Mutations in a helical minibinder against a bacterial limonene-1,2-epoxide hydrolase catalytic domain protein

Target sequence: MNSREEKEQLITDFYTAFINRDAEKMVSYYDDDIVFNDPIFKNLKGEEAKDMWRMLLSSPTEVKVSFSNVEANGIKGSANWEAIYPFSKTGNTVHNKIKAQFEFENGKIIRHTDDFDLWKWSGMALGISGKLLGWTSLLQNKVRDTAQQNLDKYRESKK

Starting binder sequence: SDIEALAGLFKPEDGPAVQKLTKRLTKKYEKLVKSADGNSKKGRKKKKRYRQQISVLNMLLAALDKKAQ

Here is the predicted structure of the unmutated complex.
Amino acid sequence: MNSREEKEQLITDFYTAFINRDAEKMVSYYDDDIVFNDPIFKNLKGEEAKDMWRMLLSSPTEVKVSFSNVEANGIKGSANWEAIYPFSKTGNTVHNKIKAQFEFENGKIIRHTDDFDLWKWSGMALGISGKLLGWTSLLQNKVRDTAQQNLDKYRESKK
Amino acid sequence: SDIEALAGLFKPEDGPAVQKLTKRLTKKYEKLVKSADGNSKKGRKKKKRYRQQISVLNMLLAALDKKAQ
């Protein structure tokens, strides 16, 4: 398998592990110095980034995952993926559409950046009030702060 | 509810900033109600939507005020 095919297979295996709810397999593709970002979680590094996925998959709530358009070129890769789940605070269905970008080093993912429309997410998760306020930095920062607090609590509970 | 979940993200010290923003948005939608064409089906549908949004914003203001007490 050439270098491009190996990286594309790594991305495929990452999302396959996600679909199978195998958090340890999923994070095993991350380098120990991984840096993760998305619109909600900013600059998660190393074990904290791995713990975010472990936290997500420790929930009894099932996330329906699909992915497509797996590509790699040089040290970079990309995919599109989608998640369908009930938002815990409201029970509203979220159907999030995410563009993922990856960087690779030594057969591992060293950087993973997900991008999605946080305003659209807020409308799905929080209804009309989220649609009306979700573009504002005020609400976006509170969503980010709450998510980080939940991750911090999860990480503390493991000790 | 959606409104309670959103209000629950804010602490009491956030109240003035969120209330100011919510009141500004309410005023914006009140102006949009006045400017929408009440003589067309499309315009009447817009007025109804804007009034619903105003109602949601007012309920959010009430929820935020209750938290501050």
């Amino acid at each position: 398998m050439n270098s491009r095919e190996e990286k594309e297979q790594l991305i495929t295996d990452f999302y396959t592990a996600f679909i199978n709810r195998d958090a340890e397999k999923m994070v095993s593709y991350y380098d120990d110095d991984i840096v993760f970002n998305d619109p909600i979680f900013k600059n998660l590094k190393g074990e904290e980034a791995k713990d975010m996925w472990r936290m997500l998959l420790s929930s009894p709530t099932e996330v329906k995952v699909s992915f497509s358009n797996v590509e790699a070129n040089g040290i970079k890769g990309s995919a599109n993926w989608e998640a369908i789940y009930p938002f815990s605070k409201t029970g509203n269905t979220v159907h999030n559409k995410i563009k993922a970008q990856f960087e690779f080093e030594n057969g591992k993912i060293i950087r993973h950046t997900d991008d999605f429309d946080l305003w659209k997410w807020s409308g799905m998760a929080l209804g009309i009030s989220g649609k009306l306020l979700g573009w504002t930095s005020l609400l976006q920062n509170k969503v980010r702060d709450t998510a980080q607090q939940n991750l911090d609590k999860y990480r503390e509970s493991k000790k | 509810s959606d409104i309670e979940a959103l209000a629950g993200l804010f602490k009491p010290e956030d109240g003035p900033a969120v209330q100011k923003l919510t009141k500004r948005l309410t005023k914006k939608y009140e102006k949009l109600v006045k400017s929408a064409d009440g003589n067309s089906k499309k315009g009447r549908k817009k007025k109804k939507r804007y009034r619903q949004q105003i109602s949601v914003l007012n309920m959010l203001l009430a929820a935020l005020d209750k938290k501050a007490q």

The target was a bacterial limonene-1,2-epoxide hydrolase catalytic domain protein. The site lay mainly along its helices from L126 to T146, where L126, I128, L132, L133, L138, L139 and V143 formed a hydrophobic surface alongside the charged K131 and K142. Target residues F87, K89, T90 and N92 contributed a neighbouring patch of strand and loop.

The binder had 69 residues and three helices, all of which reached the site. Each trial made a mutation in the baseline, meaning the best design up to that point. Structures and effects on binding were all computed, so they are plausible estimates rather than measurements.

Trial 1 swapped in L6K, and the binder was predicted to end up far weaker. In the binder's first helix, L6 had rested against target L126, S129, L133 and L139, whereas the lysine variant could not be placed reliably on the target. Burying a charge among those leucines was probably too costly.

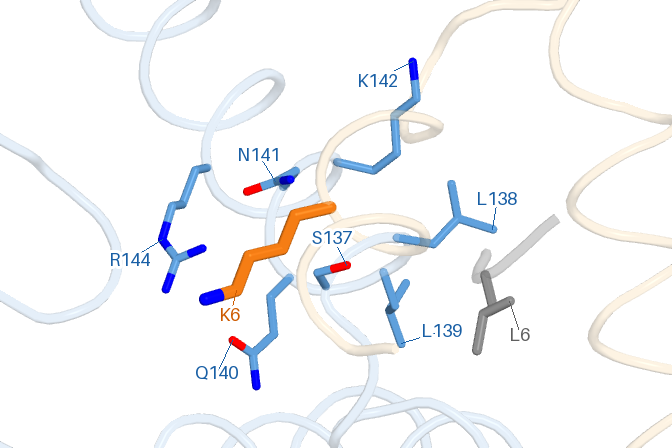
L6K laid onto the earlier design's pose, with the old side chain gray, the new one orange and target residues including L138, L139 and K142 blue. Throughout, dashed lines are the polar contacts of just the one model drawn; only those that persist from model to model count as bonds in the text.

Trial 2 assessed R51K, and the binder was predicted to perform like the baseline. Neither arginine nor lysine at this third-helix position kept a steady contact with the target, and the positive charge was conserved. R51 stayed.

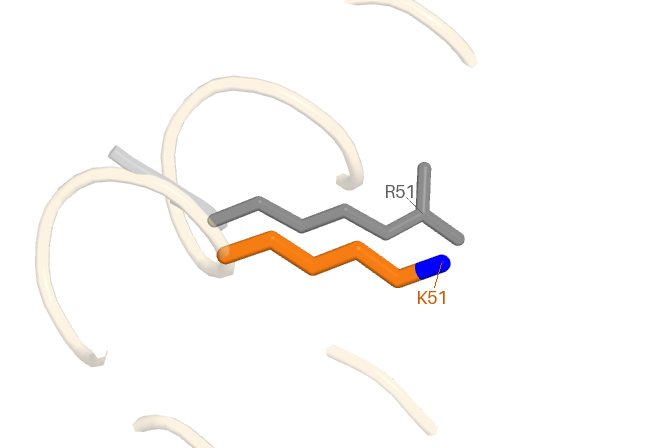
R51K, with no target residue close enough to be drawn.

In trial 3, predicted binding after V18Y deteriorated sharply. V18, in the binder's second helix, had touched target L138, and with tyrosine there was no dependable binding arrangement. The large ring may not have fitted a space suited to a small branched side chain.

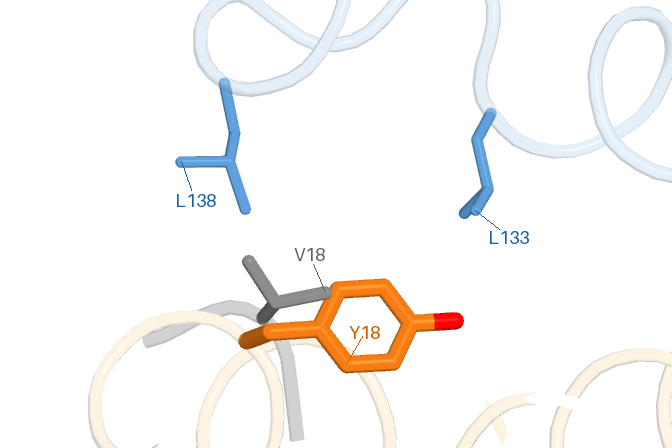
V18Y beside target L133 and L138.

Trial 4 checked V56A computationally, and it looked like a downgrade. V56, in the binder's third helix, had met target I128, S129 and L132, while alanine met L132 and L133. Elsewhere, binder L25 and Q53 gained target W135 and binder L57 gained L133, but binder L6 and L21 lost L133 and Y29 lost L132. The smaller side chain seemed to let the binder settle into a poorer fit.

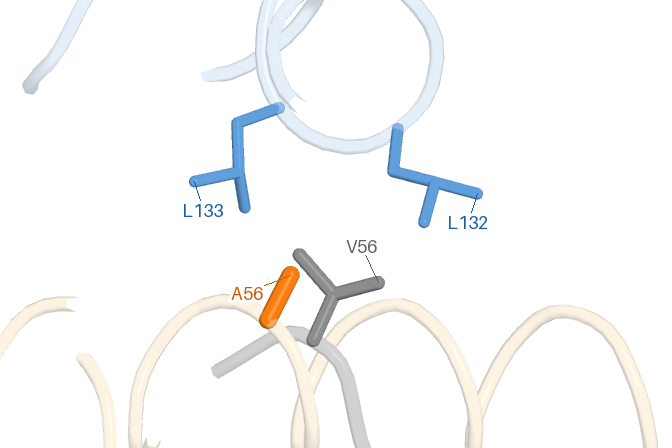
V56A near target L132 and L133, with the old binder laid onto the new pose.

With L21N swapped in for trial 5, the modelled binder came out much weaker. L21 in the second helix had lain against target L133 and T136, and the variant had no well-defined position on the target. An amide needs hydrogen-bond partners that a leucine surface cannot supply, and asparagine also suits helices poorly. Either could have contributed.

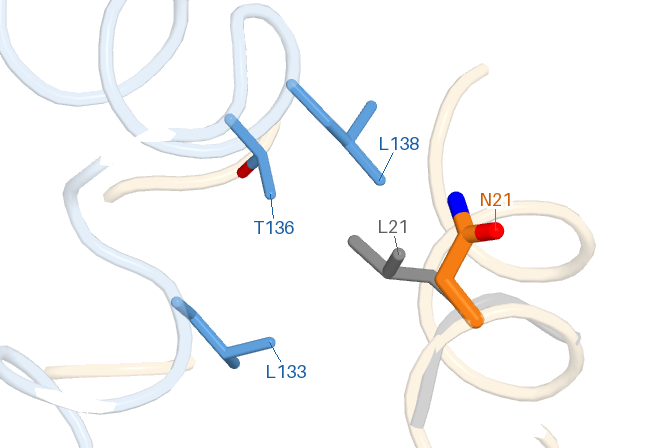
L21N laid onto the earlier design's pose, near target L133, T136 and L138.

Trial 6 assessed V56H, which was predicted to underperform the baseline by a wide margin. The valine's fit against target I128, S129 and L132 gave way to an uncertain placement of the whole binder. Histidine is larger and more polar, so together with the alanine result this suggested a need for a hydrophobic side chain of moderate size.

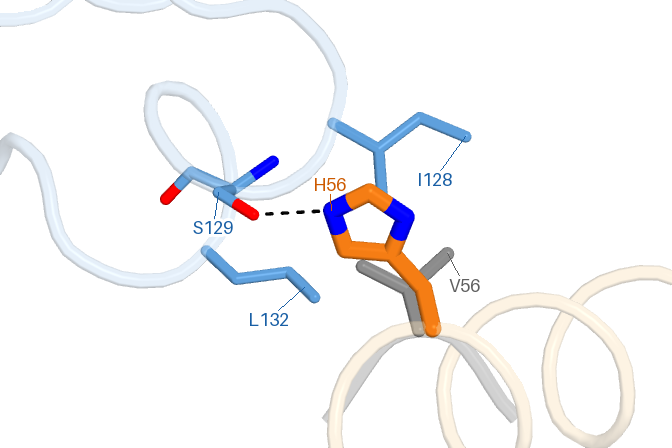
V56H with target I128, S129 and L132.

Computed binding after D2H, in trial 7, fell steeply. At the start of the binder's first helix, D2 had hydrogen-bonded to target N92 and touched L126. No trustworthy complex emerged with histidine, perhaps because its ring could not reproduce the carboxylate's hydrogen bond. Aspartate also tends to stabilize the amino end of a helix.

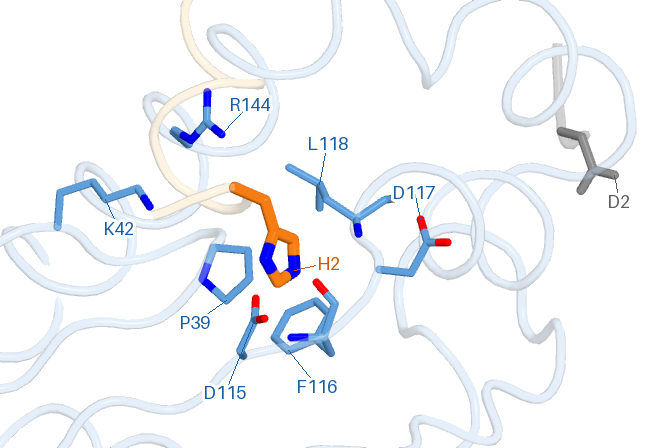
D2H laid onto the earlier design's pose, with target residues including K42, D115, D117 and R144.

Trial 8 checked A7V, and the prediction pointed to an upgrade. Neither alanine nor valine at this first-helix position touched the target consistently, so the contacts did not explain the gain. A7V was carried into the baseline.

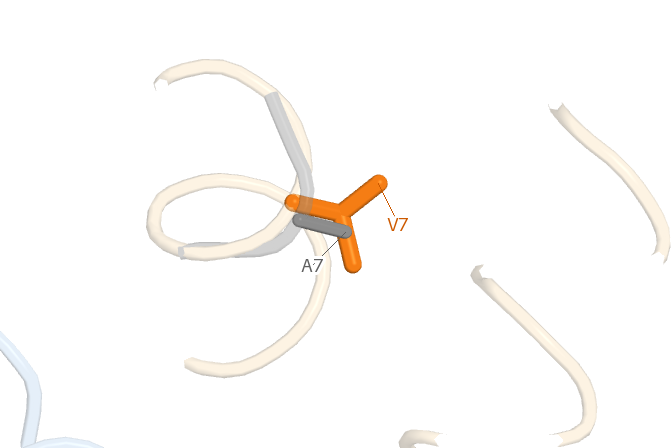
A7V, with no target residue near enough to be shown.

Trial 9 swapped L9F into the A7V baseline, leaving a binder expected to be far weaker. L9 in the first helix had touched target T146, but the phenylalanine variant found no convincing seat on the target. That left no contacts from which to explain the loss in this background, and the mutation was not kept.

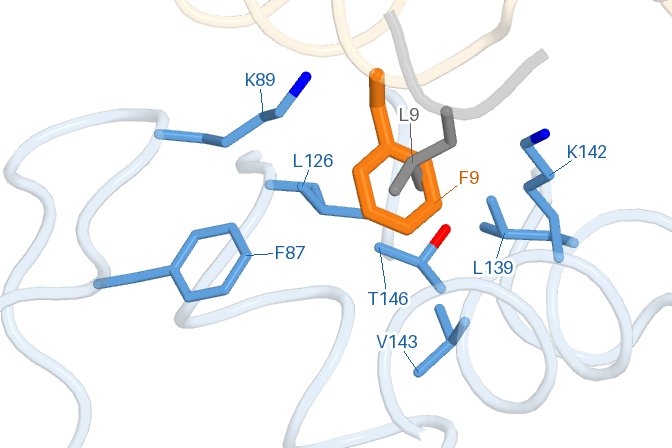
L9F among target F87, K89, L126, L139, K142, V143 and T146.

Trial 10 assessed R51K again, now alongside A7V, and predicted performance was about level with the baseline. As before, neither side chain had a lasting target contact, and arginine remained.

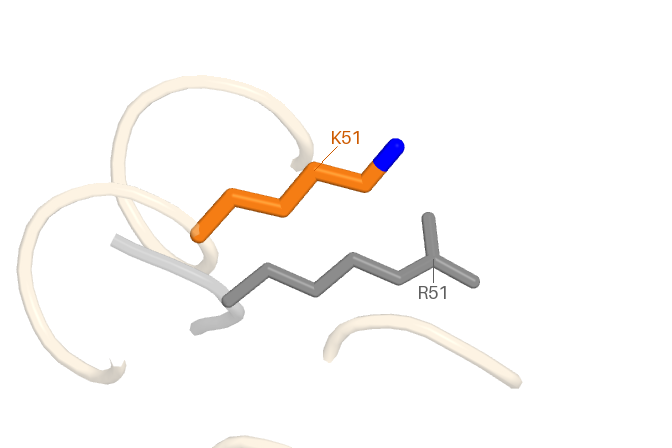
R51K, with no target residue within drawing range.

In trial 11, modelled binding after L6R deteriorated severely. Binder L6 had contacted target S129, L133 and L139 in this baseline, and arginine left the binding mode unresolved. Like the lysine result, this suggested that the hydrophobic patch could not accommodate a long, positively charged side chain.

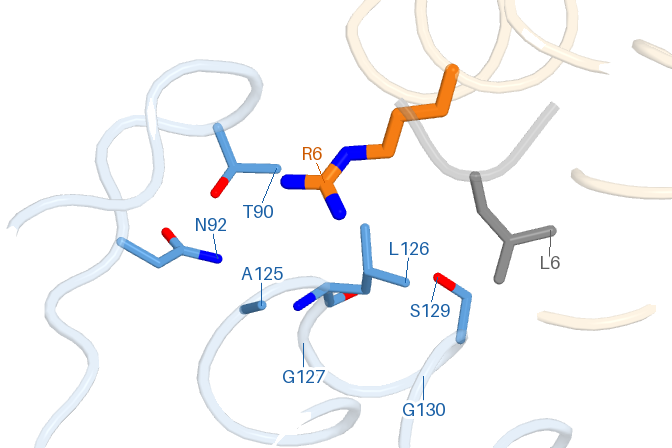
L6R laid onto the earlier design's pose, with target residues including N92, L126 and S129.

Trial 12 checked F10H, and it was computed to be a major downgrade. From the loop between the binder's first and second helices, F10 had leaned on target L139 and K142. The histidine variant could not be positioned with confidence. Histidine kept a flat ring but made it smaller and more polar, so phenylalanine's hydrophobic surface was probably what mattered.

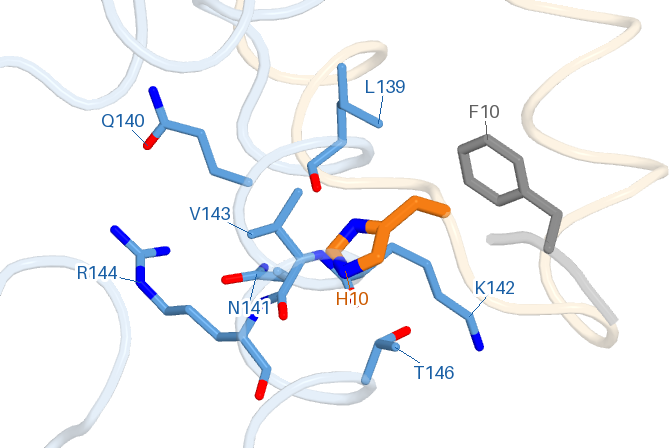
F10H laid onto the earlier design's pose, with target residues including L139, K142 and V143.

Swapping in L6F for trial 13 gave a weaker predicted binder. Phenylalanine kept the leucine's contacts with target S129, L133 and L139 and added L126. However, binder L9 moved from target T146 to K89 and L126, binder F10 lost L139, and binder V56 lost S129. The ring was tolerated better than a charge, but its bulk apparently disturbed the surrounding fit.

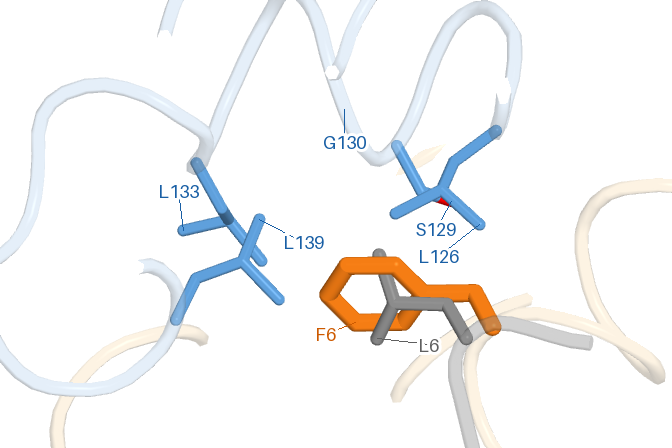
L6F with target L126, S129, G130, L133 and L139.

Trial 14 assessed L9I, and the binder fell far short of the baseline in the prediction. Isoleucine touched target L126 and K142 in place of T146, while binder V56 lost target S129 and binder L57 lost L132. The two side chains are alike in size and hydrophobicity, so shape was the likelier cause, with isoleucine branching closer to the backbone.

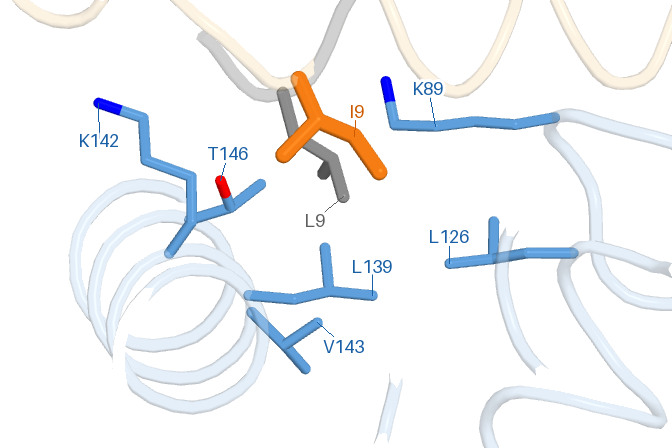
L9I with target residues including L126, K142 and T146.

In trial 15, predicted binding after Q53Y improved. Q53 in the binder's third helix had touched target L132. Tyrosine kept that contact, reached I128 and formed a hydrogen bond to K131. It plausibly suited this mixed surface because the ring could cover hydrophobic side chains while the hydroxyl met a polar partner. Q53Y joined A7V in the baseline.

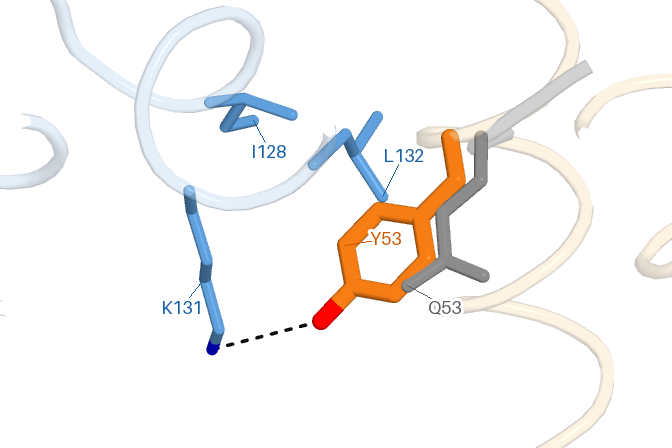
Q53Y with target I128, K131 and L132.

Trial 16 checked L9F on this new baseline, and in the computed result it looked like an upgrade. Where leucine had touched only target T146, phenylalanine lay against L126, L139, K142, V143 and T146, and binder L6 gained target L126 and L133. The ring appeared to fill a largely hydrophobic hollow, and L9F was carried forward. Only Q53Y separated this design from the one that fared so badly in trial 9. The tyrosine may have steadied the binder enough for the ring to settle, though the contacts did not establish that.

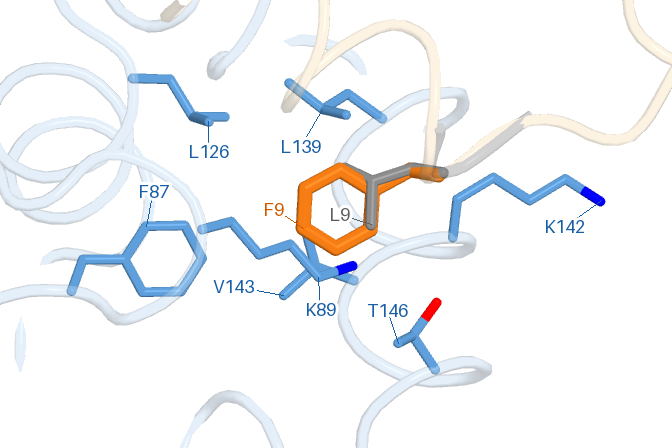
L9F among target F87, K89, L126, L139, K142, V143 and T146.

Trial 17 swapped in L57A, and the binder was predicted to end up weaker. L57 in the third helix had pressed against target L132, which alanine only grazed. Binder Y53 also lost L132, binder L25 shifted from target L133 to L132, and binder F9 gained target K89. Alanine was probably too short to support the packing around L132.

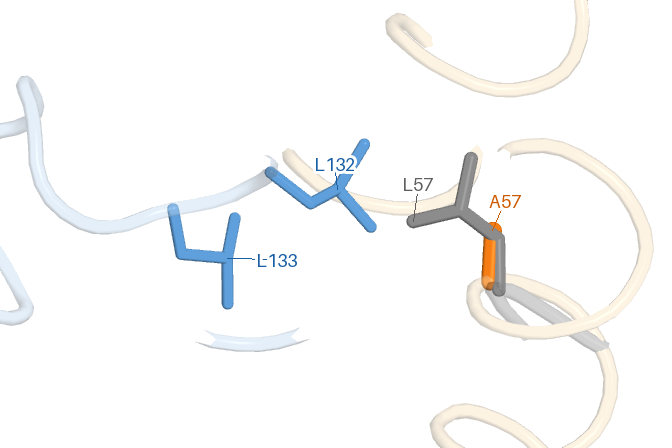
L57A beside target L132 and L133.

Trial 18 assessed A5K, which was modelled as greatly underperforming the baseline. A5 in the binder's first helix had been sitting against target K89, and with lysine no reliable complex was obtained. Crowding and repulsion between the two lysines were both plausible causes.

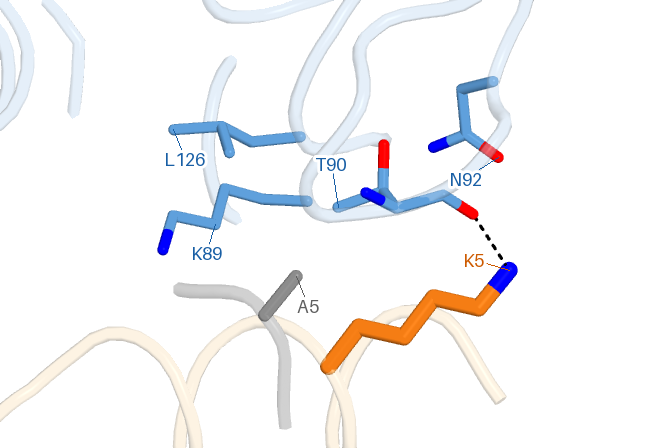
A5K with target K89, T90, N92 and L126.

In trial 19, expected binding after L57I deteriorated. Isoleucine still touched target L132, and binder A17 gained target L138, but binder L25 and L60 both lost target L133. As with alanine, the effects spread beyond the mutated residue, suggesting that leucine's shape helped align the second and third helices on the target. L57 stayed.

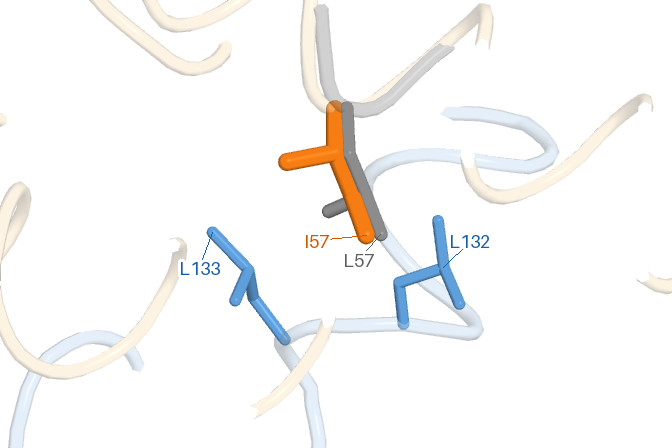
L57I beside target L132 and L133.

The best design overall came from trial 16 and carried A7V, L9F and Q53Y. It was predicted to bind far better than the starting design, and its interface was modelled with confidence.

Final binder sequence: SDIEALVGFFKPEDGPAVQKLTKRLTKKYEKLVKSADGNSKKGRKKKKRYRQYISVLNMLLAALDKKAQ

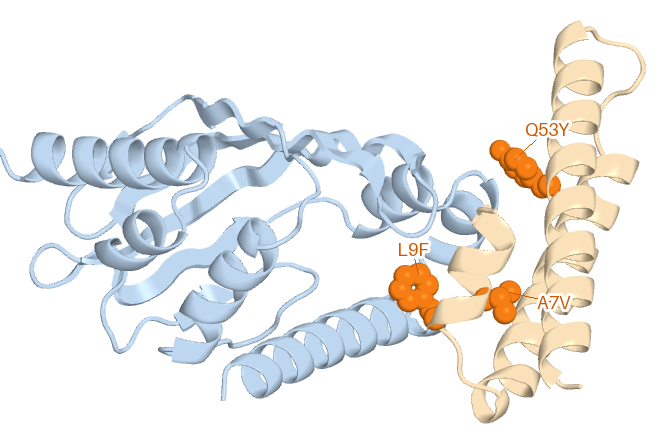
The whole final complex, with the target pale blue, the binder pale orange and the side chains changed by A7V, L9F and Q53Y as orange spheres.

The predictions favored a binder that covered the target's hydrophobic helices with closely fitted nonpolar side chains. In the first helix and following loop, that meant leucine at 6 and phenylalanine at 9 and 10, gathered around target L139 and between them reaching L126, K142 and V143. In the second helix it meant V18 against target L138 and L21 against L133 and T136. In the third it meant V56 against target I128 and S129, and L57 against L132. Phenylalanine at 9 was favored only once tyrosine was present at 53, so the predictions supported keeping those two together.

Polar groups were favored where they had a specific partner, as binder D2 did with target N92 and binder Y53 with target K131. Binder D14 formed a salt bridge with target K142, but it was never mutated and its importance remained untested. Away from direct contact, valine was preferred to alanine at 7, and arginine and lysine were about equivalent at 51.

The predictions ran most strongly against positive charge at binder positions 5 and 6, histidine at 2, 10 or 56, asparagine at 21, tyrosine at 18 and isoleucine at 9. They also disfavored phenylalanine at 6, alanine at 56 or 57 and isoleucine at 57, which suggested that this surface needed side chains matched in size and shape as well as hydrophobicity.